# A nanobody interface with a bacterial DUF167 protein

The target, a bacterial DUF167 domain-containing protein: MLTIKVKVLTNTKEESIEQLSSGEYKIKTRSKPISGDANCSVIRIISKHFKVKERDISIKIGQRSNSKIVQIEDGIEK

The starting binder, a nanobody of 113 residues: DVQLQASGGGSVQAGGSLRLSCVASQNPSIFPLMGWYRQVPGSQRERVALIIDDSASYAGSVEGRFTISRDNAKNSIYLQMNNLKPEDSAVYYCRAVNGKVYWGQGTQVTVSS

Modelled complex:
Amino acid sequence: MLTIKVKVLTNTKEESIEQLSSGEYKIKTRSKPISGDANCSVIRIISKHFKVKERDISIKIGQRSNSKIVQIEDGIEK
Amino acid sequence: DVQLQASGGGSVQAGGSLRLSCVASQNPSIFPLMGWYRQVPGSQRERVALIIDDSASYAGSVEGRFTISRDNAKNSIYLQMNNLKPEDSAVYYCRAVNGKVYWGQGTQVTVSS
């Protein structure tokens, strides 16, 4: 599985993802800060950007933080 | 539909090097997530290396010895395998993800002592 670092800016007018450096991304979400909606939105944005299923994305560290460690699984157990 | 063609396998002595190639042949679309996997008969396929954009992740057993890279212009990924060991012997498969999972056919790597 692959690990990325994500910096989240909540409560924005537009949603986006941009790469800051190797393995590090900035995500803007309309969702409110530190909520289940924000985490779900982060997963959805990552899923769309990398074209991976949401079920293969998990937030391992920082569920209640704007600085998150996210794992992306490869689905090999199929 | 997408076809992945893996090549570059062969037989080498321990300590040797090989470079595997995987080409997506049907569509020039970029796959954000690609990787190399390997399988020994009787075992499950194991992840060797993943690449997402320009970030790579490796299995602990190959870190420092293997390097995954990509060339988006050629729609290809590569696996440079250095300091090969007999336990690296396996069929190597490339994999790409774009909403669906695509596998290459596999290329045999055999490392003899």

The site on the target joins strand residues Leu2, Gln19, Tyr25 and Ile72, a helix end at Phe50, the following loop, and the tail around Asp74. Numbering runs sequentially along each chain, not by an antibody scheme, and substitutions are always in the binder. All structures and binding effects here are computed predictions, not measurements.

## CDR2 and the contacts with the target helix

The first mutant, with phenylalanine in place of Leu50 and glutamine in place of Tyr58, is set against the starting design, and its predicted binding is superior. Leu50 lies against the target's Met1 and Leu2, whereas the ring reaches Leu2, Ile72 and Asp74, plausibly covering more nonpolar surface. Gln58 only grazes the target's Asp74. The pose also shifts: binder Leu33 meets the target's Phe50, and binder Tyr37 loses its hydrogen bond to Asp74. Neither substitution can be credited alone, and both are carried forward.

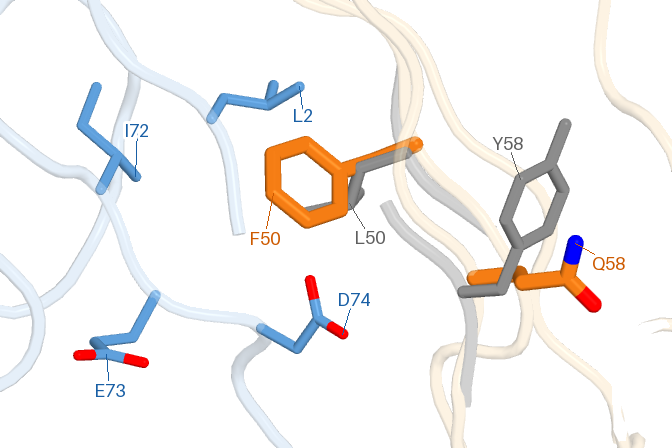
Phenylalanine for Leu50 and glutamine for Tyr58 near target Leu2, Ile72 and Asp74, with the old binder laid onto the new pose (old side chains gray, new orange, target blue). Dashes in these pictures mark polar contacts in a single prediction; the text goes by what most predictions agree on, which may be fewer bonds.

With leucine in place of Phe50 and asparagine in place of Asp53, the next mutant looks like a large step backward in predicted binding. No reliable pose emerges, so only the former contacts can be examined. Asp53 hydrogen-bonds to the target's Gln19, Tyr25 and Gly23 backbone, and an amide may serve this network less well than a carboxylate. The simultaneous loss of the ring clouds that inference.

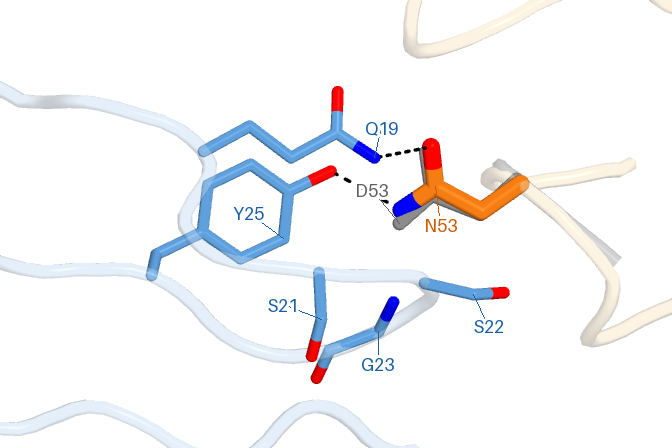
Asparagine for Asp53, with target Gln19, Ser22, Gly23 and Tyr25.

Relative to the best design so far, tyrosines in place of Pro32 and Val97 greatly weaken the predicted association. These compact residues lie against the target's helix end, Pro32 on His49 and Phe50, and Val97 on Phe50 and Lys51. The mutant has no dependable placement, perhaps because one or both rings crowd that surface.

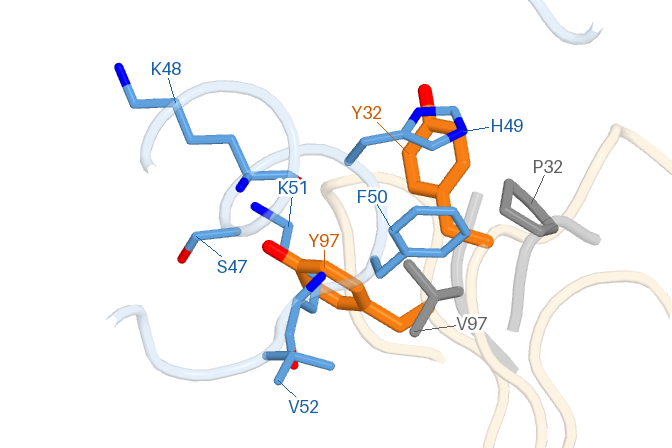
Tyrosines for Pro32 and Val97, laid onto the earlier pose beside target His49, Phe50 and Lys51.

The effect of phenylalanine in place of Leu33 and valine in place of Asp53 on modelled binding is strongly detrimental. The first enlarges a side chain touching the target's Phe50, and the second cannot form aspartate's side-chain hydrogen bonds. Either could explain the uncertain pose.

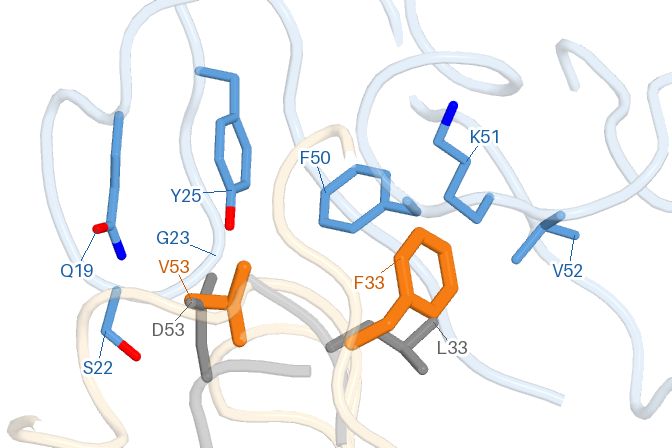
Phenylalanine for Leu33 and valine for Asp53, laid onto the earlier pose beside target Gln19, Tyr25 and Phe50.

A mutant with tyrosines in place of Asp53 and Ser55 is compared with the best design so far, and its predicted binding is far inferior. Ser55 rests on the target's Leu2, close to the polar network of Asp53. Two bulky rings may not fit this turn, and no convincing complex forms.

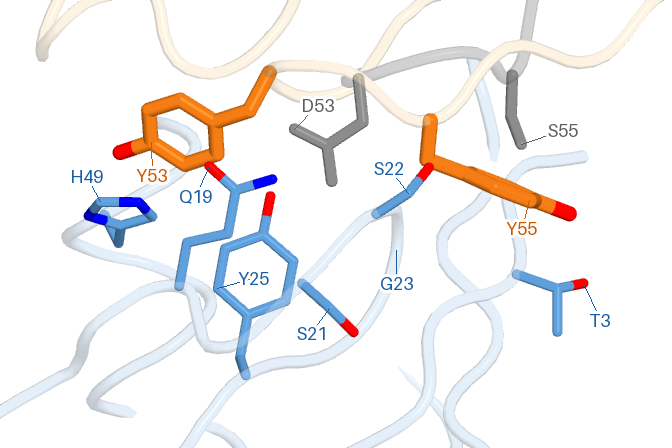
Tyrosines for Asp53 and Ser55, with target Thr3, Gln19, Ser22 and Tyr25.

Glycine in place of Asp53 looks like a major setback in predicted binding. Because this substitution stands alone, the loss of a defined pose can be assigned to position 53. Glycine removes the carboxylate facing the target's Gln19 and Tyr25, and may also loosen the turn.

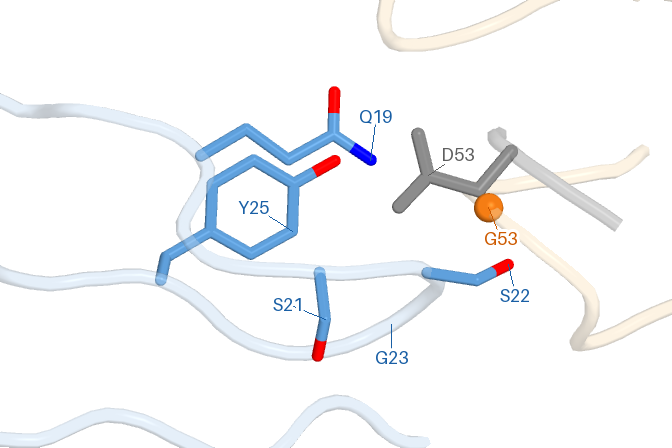
Glycine for Asp53, with target Gln19, Ser22, Gly23 and Tyr25.

Lysine in place of Phe50, together with asparagine in place of Val97, sharply weakens the computed association. Both put polar groups where hydrocarbon meets the target, at Leu2 and Ile72 in one case and Phe50 in the other. Although the target's Asp74 is a potential partner for lysine, no trustworthy pose results.

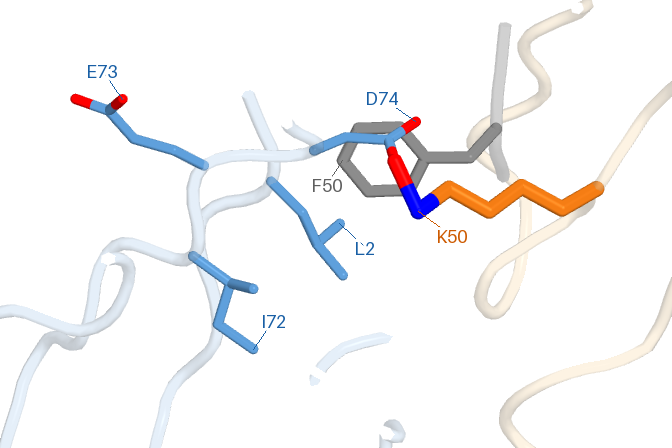
Lysine for Phe50, with target Leu2, Ile72, Glu73 and Asp74.

## The target's amino terminus

The predicted effect of glycine in place of Ser57 is highly unfavorable. Serine hydrogen-bonds to the backbone of the target's Met1 and touches Met1 and Leu2. Losing this small side chain, or adding backbone flexibility, may be why the binder no longer settles into position.

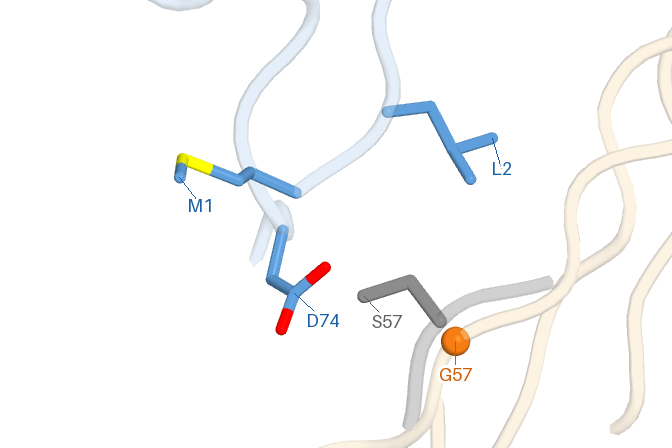
Glycine for Ser57, laid onto the earlier pose beside target Met1, Leu2 and Asp74.

When glycine in place of Ser57 is combined with threonine in place of Val101, modelled binding is far inferior to that of the best design so far. Val101 contacts the target's Lys51, and threonine offers a similar shape with more polarity. Since the glycine alone already leaves the pose unresolved, little is learned about position 101.

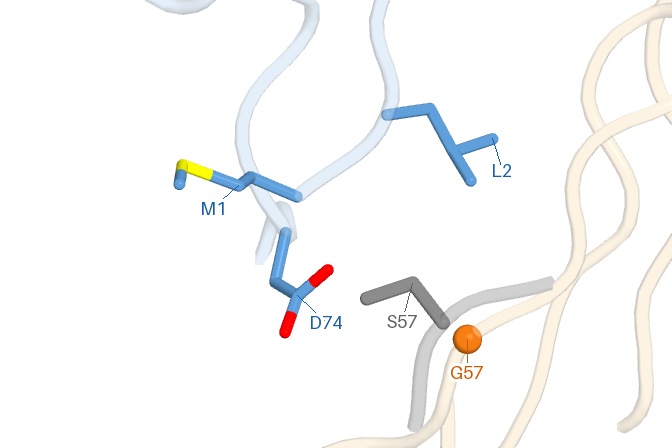
Glycine for Ser57, laid onto the earlier pose beside target Met1, Leu2 and Asp74.

## The nonpolar patch and its polar rim

The mutant with leucine in place of Phe50 and serine in place of Asp53 looks much worse in predicted binding, with no credible pose. Serine is uncharged and probably too short to link the target's Gln19 and Tyr25. The starting design docks with leucine at position 50, which points toward the serine, though the two are not separated here.

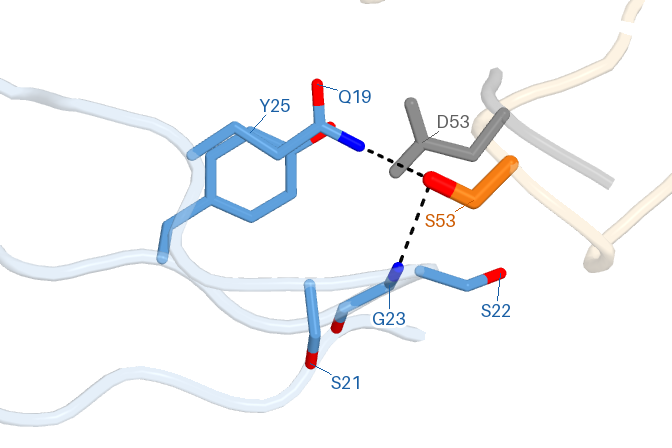
Serine for Asp53, with target Gln19, Ser22, Gly23 and Tyr25.

Tryptophan in place of Leu33 markedly weakens the predicted association. Leucine sits against the target's Phe50, and the much larger indole may find no room there, which would account for the poorly defined complex.

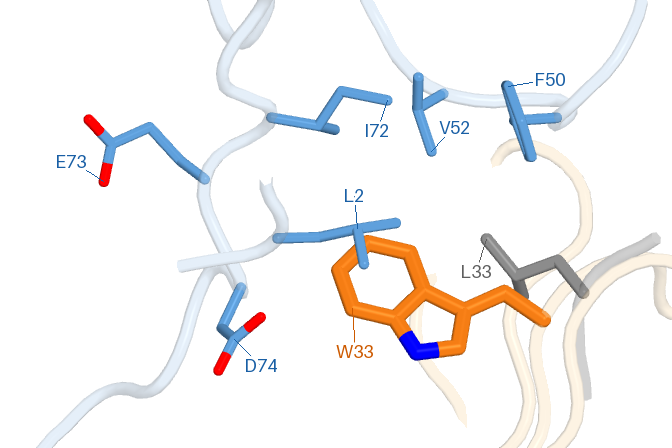
Tryptophan for Leu33, with target Leu2, Phe50, Val52 and Ile72.

The effect of valine in place of Leu33 on computed binding is severely detrimental. Valine is shorter and branches next to the backbone, so it may fall short of the target's Phe50. With both larger and smaller residues losing the pose, this position appears to need leucine's shape as well as its hydrophobicity.

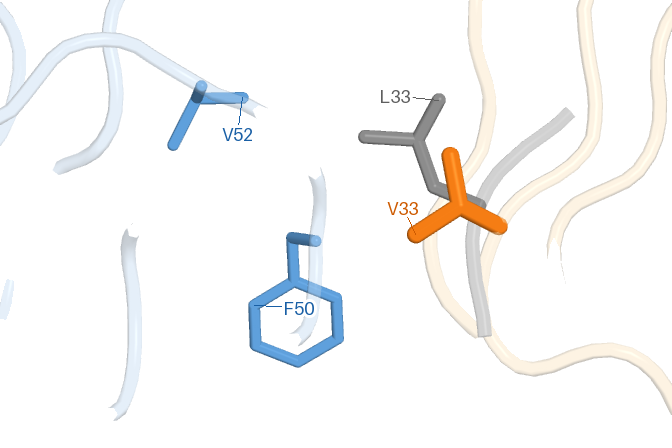
Valine for Leu33, with target Phe50 and Val52.

## The CDR2 turn and CDR3

The mutant with arginine in place of Ser55 is set against the best design so far, and its predicted binding is superior. Arginine keeps serine's contact with the target's Leu2, reaches Gly23 and adds a hydrogen bond to the backbone of Thr3. A long, flexible chain with a polar tip seems suited to lying across the leucine toward the strand beyond. The substitution is retained.

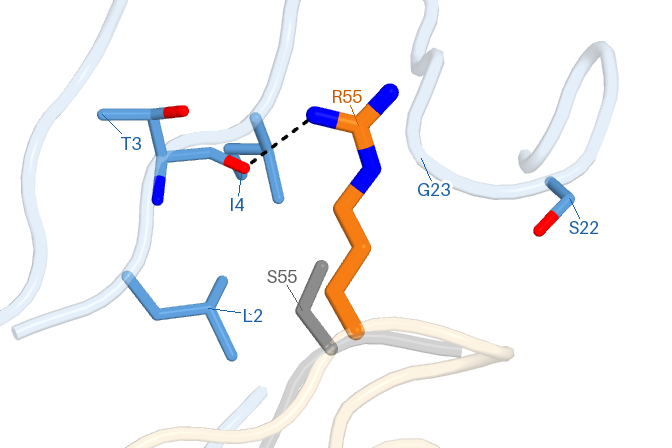
Arginine for Ser55, with target Leu2, Thr3 and Gly23.

With threonine in place of Ala56 and lysine in place of Arg95, the mutant looks like an improvement in predicted binding. Arg95 hydrogen-bonds to the backbone of the target's Lys51, whereas lysine forms salt bridges with the target's Asp74 and Glu77. Thr56 only brushes the target's Met1 and Leu2, much as alanine brushes Leu2.

Elsewhere, binder Tyr37 regains its hydrogen bond to the target's Asp74, and binder Ile52 reaches Ile72. Binder Arg47 bonds to the Asp74 backbone but gives up a salt bridge with the target's Asp56 and backbone bonds to Glu73 and Gly75. Better pairing with the acidic tail is a plausible explanation, although lysine is not tested alone. Both substitutions are kept.

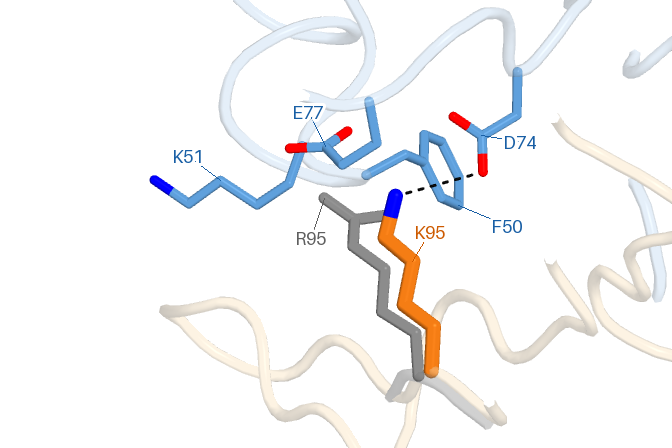
Lysine for Arg95, with target Lys51, Asp74 and Glu77.

Relative to this new best design, phenylalanine in place of Arg55 greatly weakens the modelled association and leaves the pose in doubt. The ring cannot donate a hydrogen bond to the target's Thr3 backbone. Yet serine docks without that bond, so a rigid, bulky ring probably also fits poorly, in keeping with the earlier tyrosine.

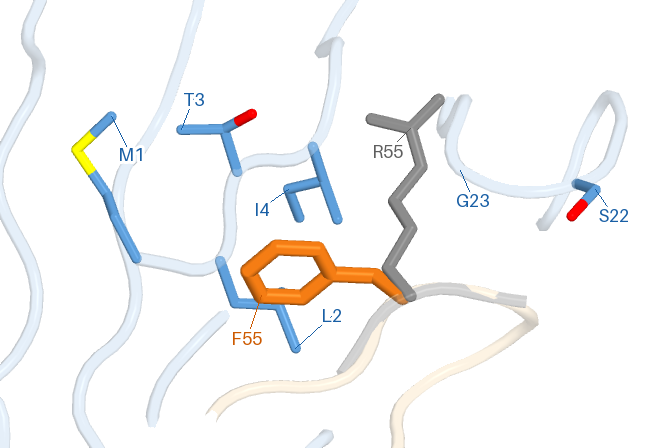
Phenylalanine for Arg55, laid onto the earlier pose beside target Leu2, Thr3 and Gly23.

The predicted effect of threonine in place of Asp53 and tyrosine in place of Val97 is strongly detrimental. Threonine lacks the charge and reach that aspartate offers the target's Gln19 and Tyr25, while tyrosine adds bulk beside the target's Phe50 and Lys51. The failure to dock convincingly cannot be apportioned between them.

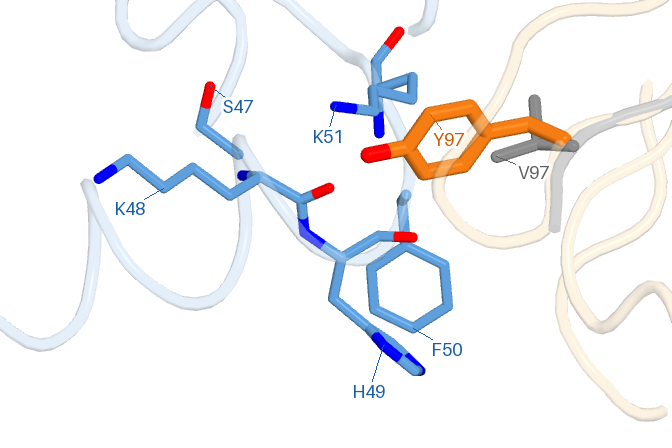
Tyrosine for Val97, laid onto the earlier pose beside target His49, Phe50 and Lys51.

A mutant with glutamate in place of Asp53 and leucine in place of Lys95 is far inferior in predicted binding to the best design so far. Glutamate preserves the charge but may overreach its partners, and leucine cannot form salt bridges with the target's Asp74 and Glu77. Either change could underlie the indeterminate pose.

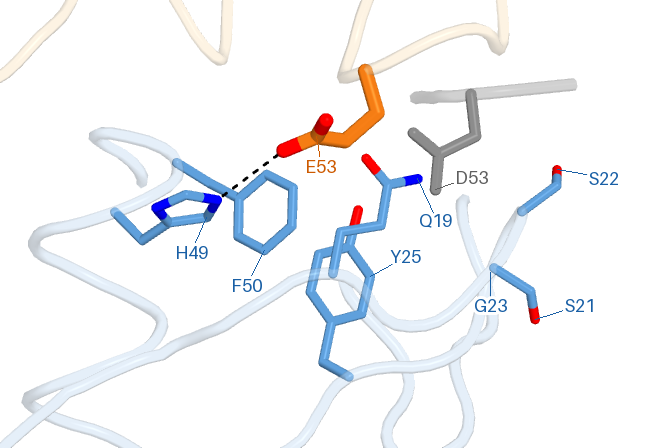
Glutamate for Asp53, with target Gln19, Ser22, Gly23 and Tyr25.

## What the target asks of a binder

The best design overall carries Phe50, Arg55, Thr56, Lys95 and Gln58: DVQLQASGGGSVQAGGSLRLSCVASQNPSIFPLMGWYRQVPGSQRERVAFIIDDRTSQAGSVEGRFTISRDNAKNSIYLQMNNLKPEDSAVYYCKAVNGKVYWGQGTQVTVSS

Its predicted binding is far better than that of the starting design, although the modelled interface is only moderately certain.

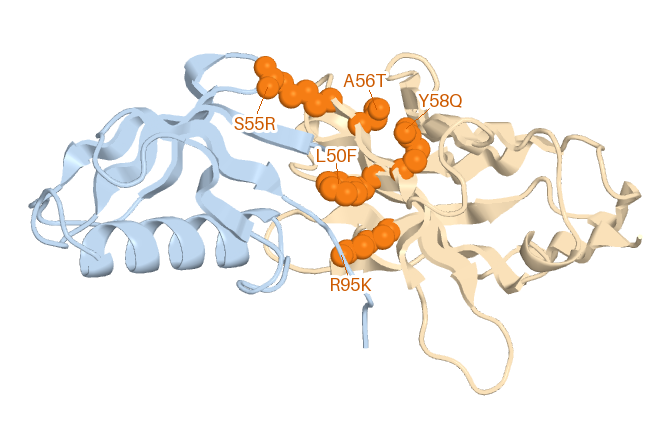
The final complex, with the target pale blue, the binder pale orange and side chains that differ from the start as orange spheres.

The predictions favor a closely fitted nonpolar center. Binder Phe50 and Ile52 cover the target's Leu2 and Ile72, while binder Pro32, Leu33 and Val97 surround the target's Phe50. Around this center, they favor an aspartate at binder position 53 for the target's Gln19 and Tyr25, an arginine at 55 for the Thr3 backbone, and a lysine at 95 for Asp74 and Glu77. Serine is preferred to glycine at 57, where it still touches the target's Leu2 although its hydrogen bond to Met1 is absent from the final model.

The clearest things to avoid, each tested alone, are glycine at binder positions 53 or 57, tryptophan or valine at 33, and phenylalanine at 55. Paired substitutions argue more tentatively against any other replacement of Asp53, rings at 32 or 97, polar residues at 50 or 97, and loss of the positive charge at 95.